The target is a deaminase from a Campylobacterota bacterium.

Target sequence: MKFVTTSDAPAAIGPYSQAVIAHGLVYTSGQLGLLPNGELADSSAGKQMYQIMKNLYYILDTAGSQLTDVIKTTIYLEDMRDFEEMNEIYTYHFKEHKPARTTIAVRSLPMGVKIMIDCVALAHTNADFG

Starting antibody Fv, numbered sequentially along each chain: VH: EVQLQQSGAELVKPGASVKLSCTASGFTDSNYYIHWVKQRPEQGLEWIGRIFLGSGRAKYDPKFQGKATITADTSSNTAYLQLSSLTSEDTAVYYCARINETSYWGQGTTLTVSS VL: DIVLTQSQKFMSTSVGDRVSVTCKASQNGFTVAAWYQQKPGQSPKALIYSDDRRHSGVPDRFTGSGSGTDFTLTISNVQSEDLAEYFCQQEDFGHITFGGGTKLEIK

Here is the predicted structure of the unmutated complex.
Amino acid sequence: MKFVTTSDAPAAIGPYSQAVIAHGLVYTSGQLGLLPNGELADSSAGKQMYQIMKNLYYILDTAGSQLTDVIKTTIYLEDMRDFEEMNEIYTYHFKEHKPARTTIAVRSLPMGVKIMIDCVALAHTNADFG
Amino acid sequence: EVQLQQSGAELVKPGASVKLSCTASGFTDSNYYIHWVKQRPEQGLEWIGRIFLGSGRAKYDPKFQGKATITADTSSNTAYLQLSSLTSEDTAVYYCARINETSYWGQGTTLTVSS
Amino acid sequence: DIVLTQSQKFMSTSVGDRVSVTCKASQNGFTVAAWYQQKPGQSPKALIYSDDRRHSGVPDRFTGSGSGTDFTLTISNVQSEDLAEYFCQQEDFGHITFGGGTKLEIK
């Protein structure tokens, strides 16, 4: 089991990792629209969504994975009215790739953010990238 | 406090290879990317590629595939840029950098390819 | 592939003026812009990240704005030390793109 850490995504500030690799799979923590320095990227759902995708990209890349290796996404929205904007940006970054997906609205999210996403992806050995 | 210190200027002949270095200090671990950027005289900035220091995994701009090889020595927090089959078009200043919201640039290494 | 175009390669201004350096992306990449300053003989220095956030130590006279495909670095109350080349930059997840640069001369 390997723990994933990169300075190019928000640091874990509690008893969790940015991602864990086990049994050929990458499990990411819930990613928020935070910059790596921990500040909220923006108040808008759109910019938060962009930052989430960027954080996921770097965590996955550090883990020896990529967006096209994602098999499951779970999307948590504070308000379902942000679905269309979230989905537009999601679609842009996943291109032709279509992971299994769950999207739900929740009562609240950490730090009052509008979107949180976690994912599960296929992992590759270090030799596959080096 | 964070610093990127690059190796000294190089004067090399066409057809040779060169290996430039970039040593990072002020970091507490190796869990970050180092980027390499080329700047020819009177030209803009060109991204060559990047490496994750902790794993040594590198990616390149397609224009530098086959020209550039980026490697790392995790124990010394050093990234390397090797350039092969040098021509006059490789004459440039080469920077290593942290890019994104936390940005630090090395001082640059001047490479001159001259017959 | 997104190309960043800085249509003005050269600009001339005077101390105390306001100047705007523009950057246009070939399409909306749902990303943010950054801005760099490079003084003669020096390494690039980061000014702005995430469209409009100043890096530590950057004077308030530097402001970033814009979104989508059109981004602007505005320098108010230009100082003689602002003589430099200015570059915009975006990231397409793991791939860095720079604009061609705009040289600012101070009279």

All structures and binding effects here are computed, not measured, and may be mistaken.

## Design 1

Problem: Heavy-chain K59 hydrogen-bonds to target Y57. Light-chain F30 packs against target E88, I89 and Y92, while light-chain Y49 grazes target L35, N37 and E39. Is heavy-chain K59M with light-chain F30M and Y49P predicted to enhance affinity, reduce it or be neutral?

Solution: Reduce it. The Y57 bond and I89 packing disappear, and P49 makes no lasting contact. Proline may also strain the framework, but no substitution can be blamed individually.

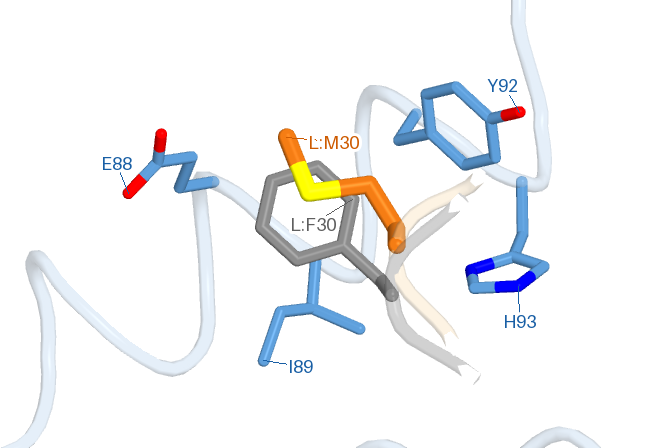
Light-chain F30M beside target E88, I89 and Y92, with the old side chain gray, the new one orange and the target blue. These views use one predicted model apiece and draw its polar contacts as dashes; the description keeps to bonds found in a majority of the models.

## Design 2

Problem: Heavy-chain E101 rests on target P36. Does E101I make a better predicted binder?

Solution: No, it's no different. Isoleucine also reaches target L35 and N37, but this loop seems to need neither the charge nor extra packing.

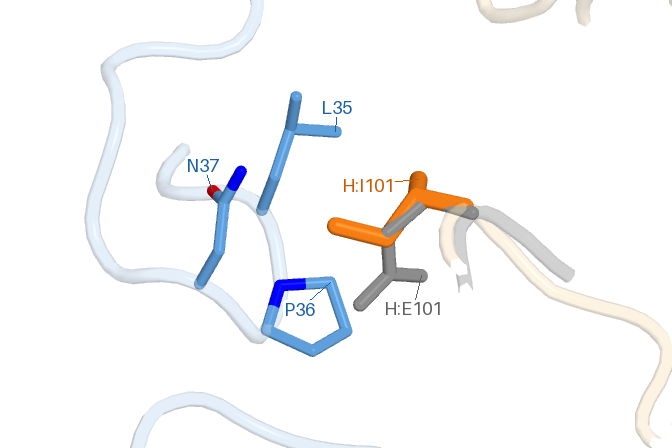
Heavy-chain E101I beside target L35, P36 and N37.

## Design 3

Problem: Light-chain F30 lies against target E88, I89 and Y92. Would F30I make the modelled complex more or less stable?

Solution: About equally stable. Isoleucine keeps I89 and shifts toward target G46, K47 and Y50, apparently trading one patch for another.

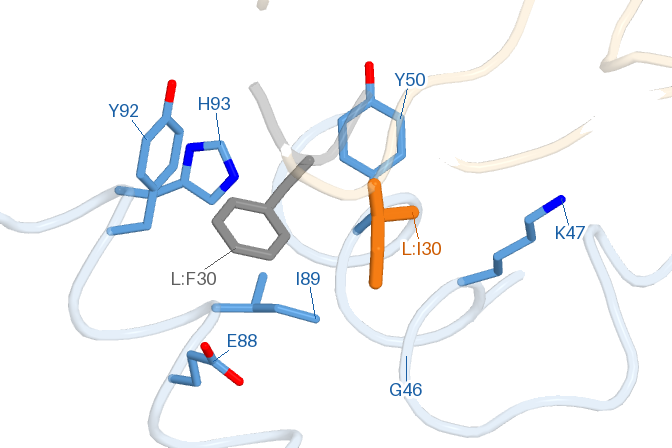
Light-chain F30I among target K47, Y50, I89 and Y92.

## Design 4

Problem: Light-chain S50 only brushes target L35 and A41. Is S50G predicted to bind less well than the working design?

Solution: No, just as well. Glycine merely skims target K47, and the serine probably contributed little.

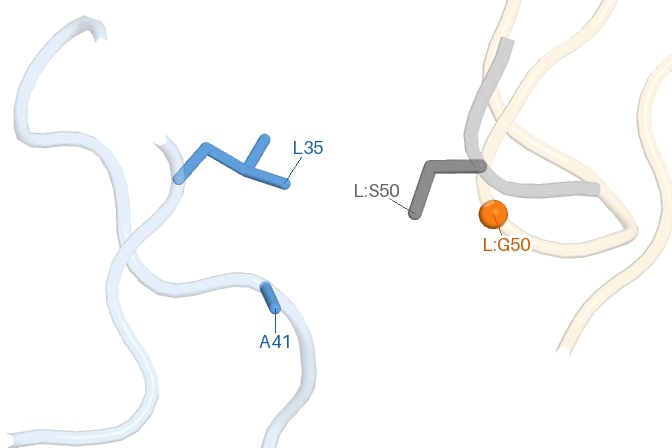
Light-chain S50G near target L35 and A41.

## Design 5

Problem: Heavy-chain R57 salt-bridges target D61 and packs against F129, heavy-chain K59 bonds to target Y57, and light-chain D51 pairs with target K47. How would heavy-chain R57L and K59V with light-chain D51H change predicted engagement?

Solution: They weaken it. L57 and V59 lose touch with the target, and H51 meets K47 without a salt bridge. The combined loss of polar partners is the likely cost.

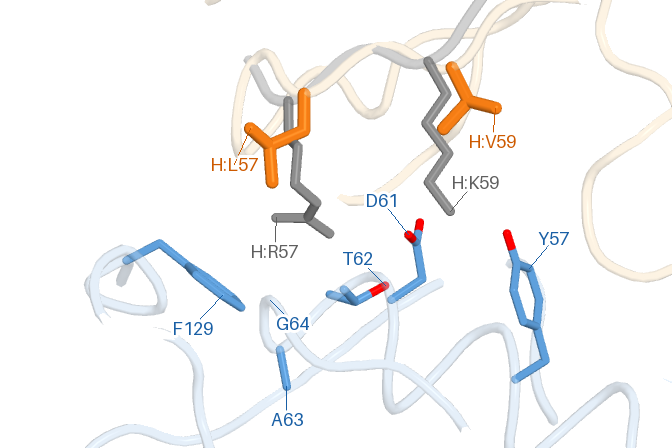
Heavy-chain R57L and K59V near target Y57, D61 and F129.

## Design 6

Problem: Heavy-chain Y32 grazes target S7 and D8, and heavy-chain R57 pairs with target D61. Light-chain R53 salt-bridges target E39 and bonds to the L40 and A41 backbone. Tag the prediction for heavy-chain Y32F and R57N with light-chain R53K: better, worse or tie.

Solution: Tie. F32 remains peripheral, N57 hardly reaches D61, and K53 keeps only packing on target L35 and A41. A new bond from light-chain Y49 to E39 may compensate.

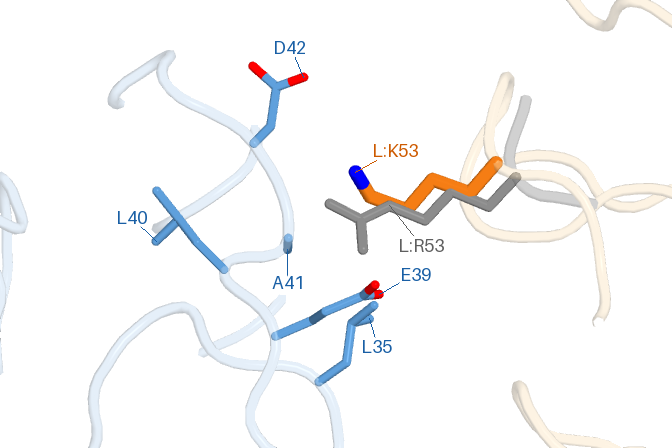
Light-chain R53K beside target L35, E39, L40 and A41.

## Design 7

Problem: Light-chain F93, in CDR-L3, sits among target Y50, M53, K54, Y57, L67 and H93. Is F93L expected to enhance affinity, reduce it or be neutral?

Solution: Enhance it, so this becomes the working design. Leucine keeps M53, K54, Y57 and H93, while the backbone of light-chain E91 gains a bond to target Y50. A smaller hydrophobic side chain may let the loop settle more comfortably against these helices.

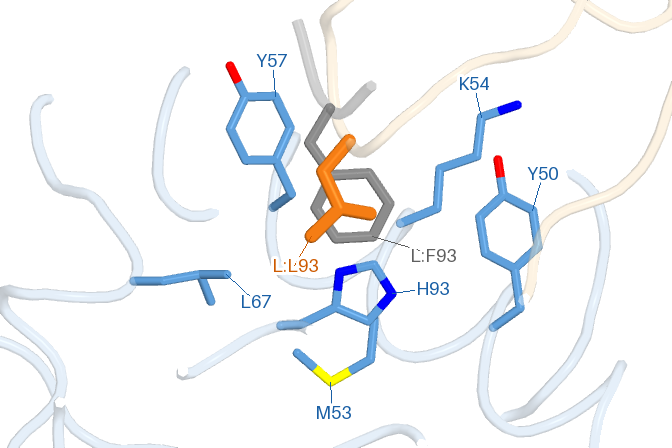
Light-chain F93L among target M53, K54, Y57 and H93.

## Design 8

Problem: Heavy-chain R98 pairs with target D8, light-chain R53 pairs with target E39, and light-chain D92 skims target Y92 and H93. Does heavy-chain R98N with light-chain R53Y and D92Q improve predicted binding?

Solution: No, it's much the same. Both salt bridges vanish, although Y53 packs against E39 and still bonds to the target L40 backbone. Q92 stays marginal. Water may compete for these charges, limiting their value.

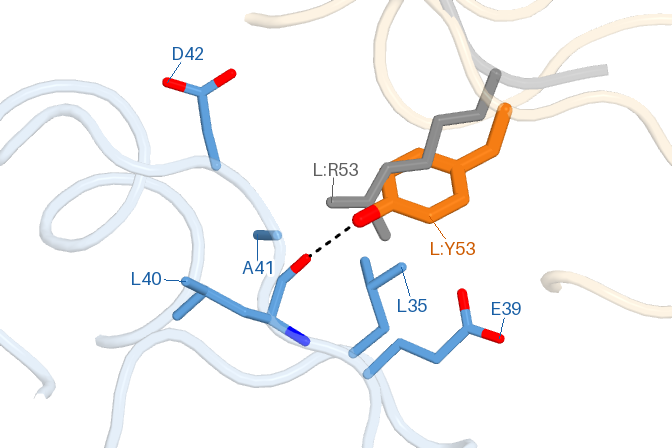
Light-chain R53Y beside target E39, L40 and A41.

## Design 9

Problem: Heavy-chain F52 lies against target T6 and T62, heavy-chain E101 against target P36 and N37, and light-chain V32 against target Y50. Would heavy-chain F52L and E101D with light-chain V32T make the modelled complex more or less stable?

Solution: More stable, and all three join F93L in the working design. L52 and T32 make only glancing contact, D101 keeps just P36, and light-chain F30 gains packing on Y50. These mostly thinner contacts don't explain the gain, and no substitution earns individual credit.

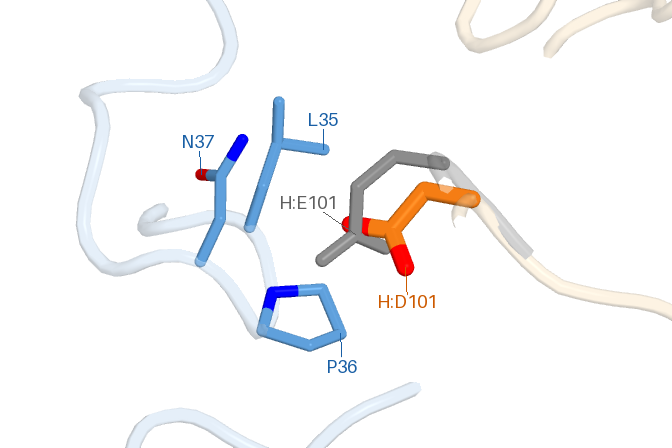
Heavy-chain E101D beside target P36 and N37.

## Design 10

Problem: Heavy-chain S55 grazes target D128, light-chain R53 grips the target's E39 loop, and light-chain L93 nestles against target M53, K54, Y57 and H93. Is heavy-chain S55T with light-chain R53F and L93M predicted to bind less well than the working design?

Solution: No, equally well. T55 remains peripheral, F53 trades polar bonds for packing, and M93 keeps leucine's partners while adding target L67. Flexible, hydrophobic methionine seems a reasonable stand-in.

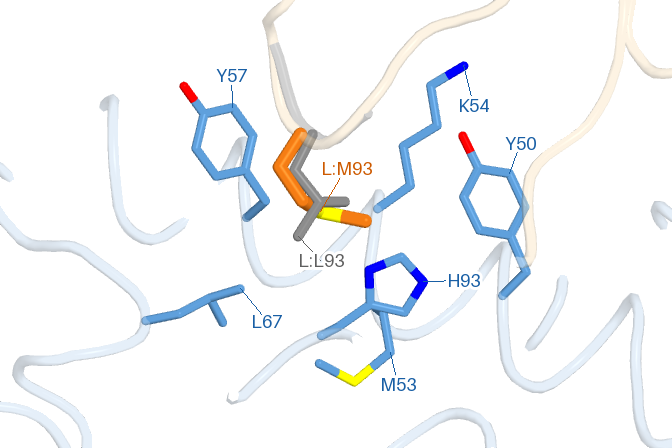
Light-chain L93M among target M53, K54, Y57, L67 and H93.

## Design 11

Problem: Heavy-chain Y33 packs against target D8 and Y58 and hydrogen-bonds to D61. Light-chain N28 and D92 both brush target Y92. How would heavy-chain Y33K with light-chain N28Y and D92H change predicted engagement?

Solution: They weaken it. K33 gains a salt bridge to D8 but drops the D61 bond. The new light-chain rings press on target Y50 and Y92, possibly crowding their neighbours: light-chain F30 loses target E88 and Y92, and light-chain L93 loses target M53.

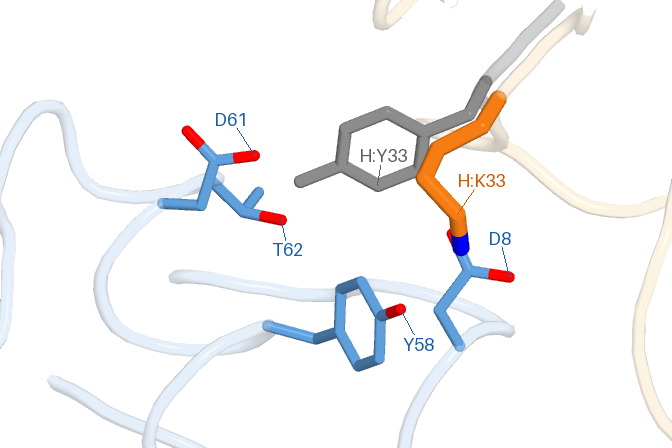
Heavy-chain Y33K beside target D8, Y58 and D61.

## Design 12

Problem: Heavy-chain N31 skims target T5, T62 and F129. Light-chain D92 skims target Y92 and H93, while light-chain L93 occupies the helical pocket. Tag the prediction for heavy-chain N31L with light-chain D92F and L93S: better, worse or tie.

Solution: Worse. L31 stays marginal and F92 packs against target Y92 and H93, but S93 retains only target Y57. A small polar residue probably underfills the pocket, though it isn't tested alone.

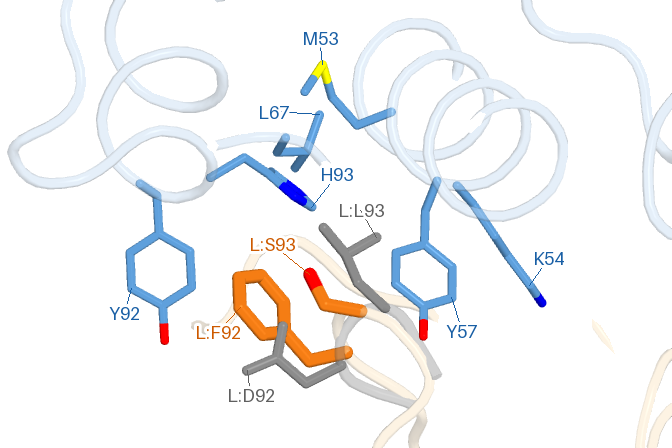
Light-chain L93S and D92F near target M53, Y57, Y92 and H93.

## Design 13

Problem: Heavy-chain Y33 contacts target D8, Y58 and D61. Light-chain T31 grazes target Y50, and light-chain E91 salt-bridges target K54 and bonds to Y58. Is heavy-chain Y33R with light-chain T31I and E91D predicted to enhance affinity, reduce it or be neutral?

Solution: Neutral. R33 bridges both D8 and D61, while I31 stays peripheral. The shorter D91 keeps Y58 but loses the K54 salt bridge, so gains and losses may cancel.

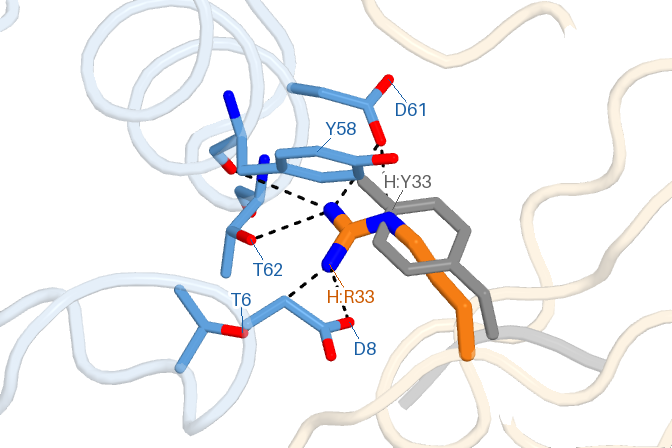
Heavy-chain Y33R among target T6, D8, Y58, D61 and T62.

## Design 14

Problem: Heavy-chain D29 hydrogen-bonds to the side chain and backbone of target S7. Does D29S make a better predicted binder?

Solution: No, nor a worse one. Serine lets go of the target, suggesting that these loop bonds add little.

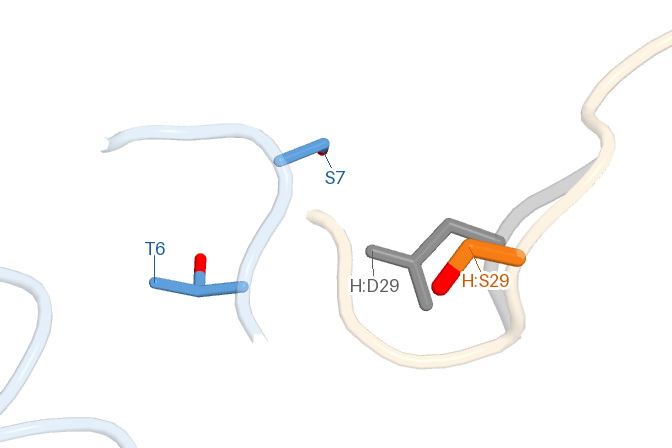
Heavy-chain D29S near target T6 and S7.

## Design 15

Problem: Light-chain S50 lightly touches target L35 and A41. Would S50D make the modelled complex more or less stable?

Solution: About as stable. Aspartate packs against L35, while target K54 gains a bond to light-chain T31 and loses its salt bridge with light-chain E91. As with glycine, the position looks tolerant.

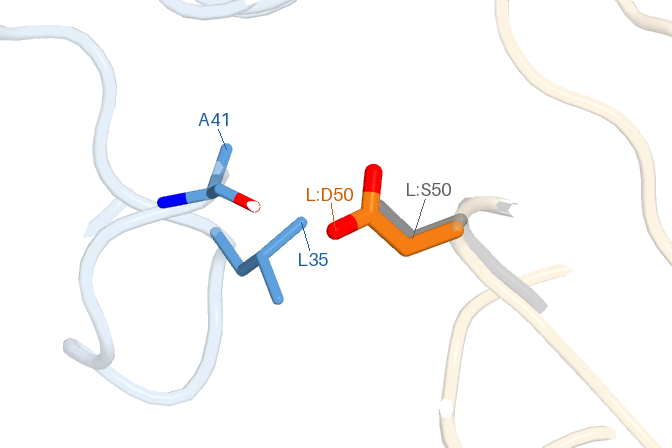
Light-chain S50D near target L35 and A41.

## What the target wants

Design 9 is the overall best, predicted to bind far better than the start. It carries heavy-chain F52L and E101D with light-chain V32T and F93L.

Final sequence: VH: EVQLQQSGAELVKPGASVKLSCTASGFTDSNYYIHWVKQRPEQGLEWIGRILLGSGRAKYDPKFQGKATITADTSSNTAYLQLSSLTSEDTAVYYCARINDTSYWGQGTTLTVSS VL: DIVLTQSQKFMSTSVGDRVSVTCKASQNGFTTAAWYQQKPGQSPKALIYSDDRRHSGVPDRFTGSGSGTDFTLTISNVQSEDLAEYFCQQEDLGHITFGGGTKLEIK

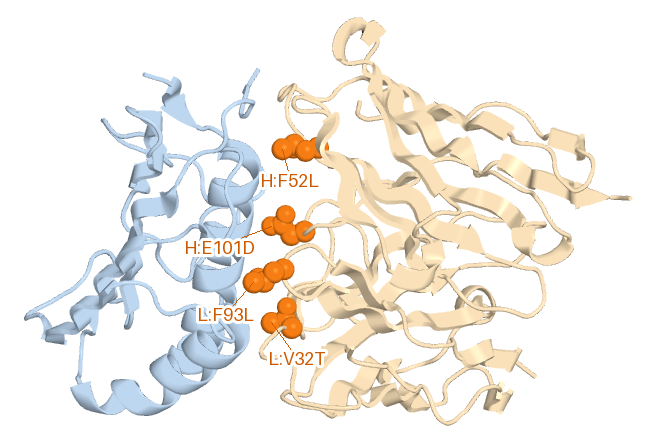
The final complex, with the target pale blue, the binder pale orange and the changed side chains as orange spheres.

The predictions favor a medium-sized hydrophobic residue at light-chain 93, against target M53, K54, Y57 and H93. Leucine there is the only improvement shown in isolation. Nearby, light-chain 30 takes phenylalanine or isoleucine against target Y50 and I89.

Polar contacts complete the modelled interface. Heavy-chain Y33, R50, R57, R98 and N100 meet target D8 or D61, while light-chain D51, R53 and E91 pair with target K47, E39 and K54. Several of these salt bridges can go without a predicted penalty, and light-chain 50 and heavy-chain 29 also tolerate change.

The predictions disfavor combinations that put serine at light-chain 93, rings at light-chain 92, proline at light-chain 49 or a hydrophobic residue at heavy-chain 59, or that remove light-chain D51. Each warning comes from grouped substitutions, so the individual culprits remain uncertain.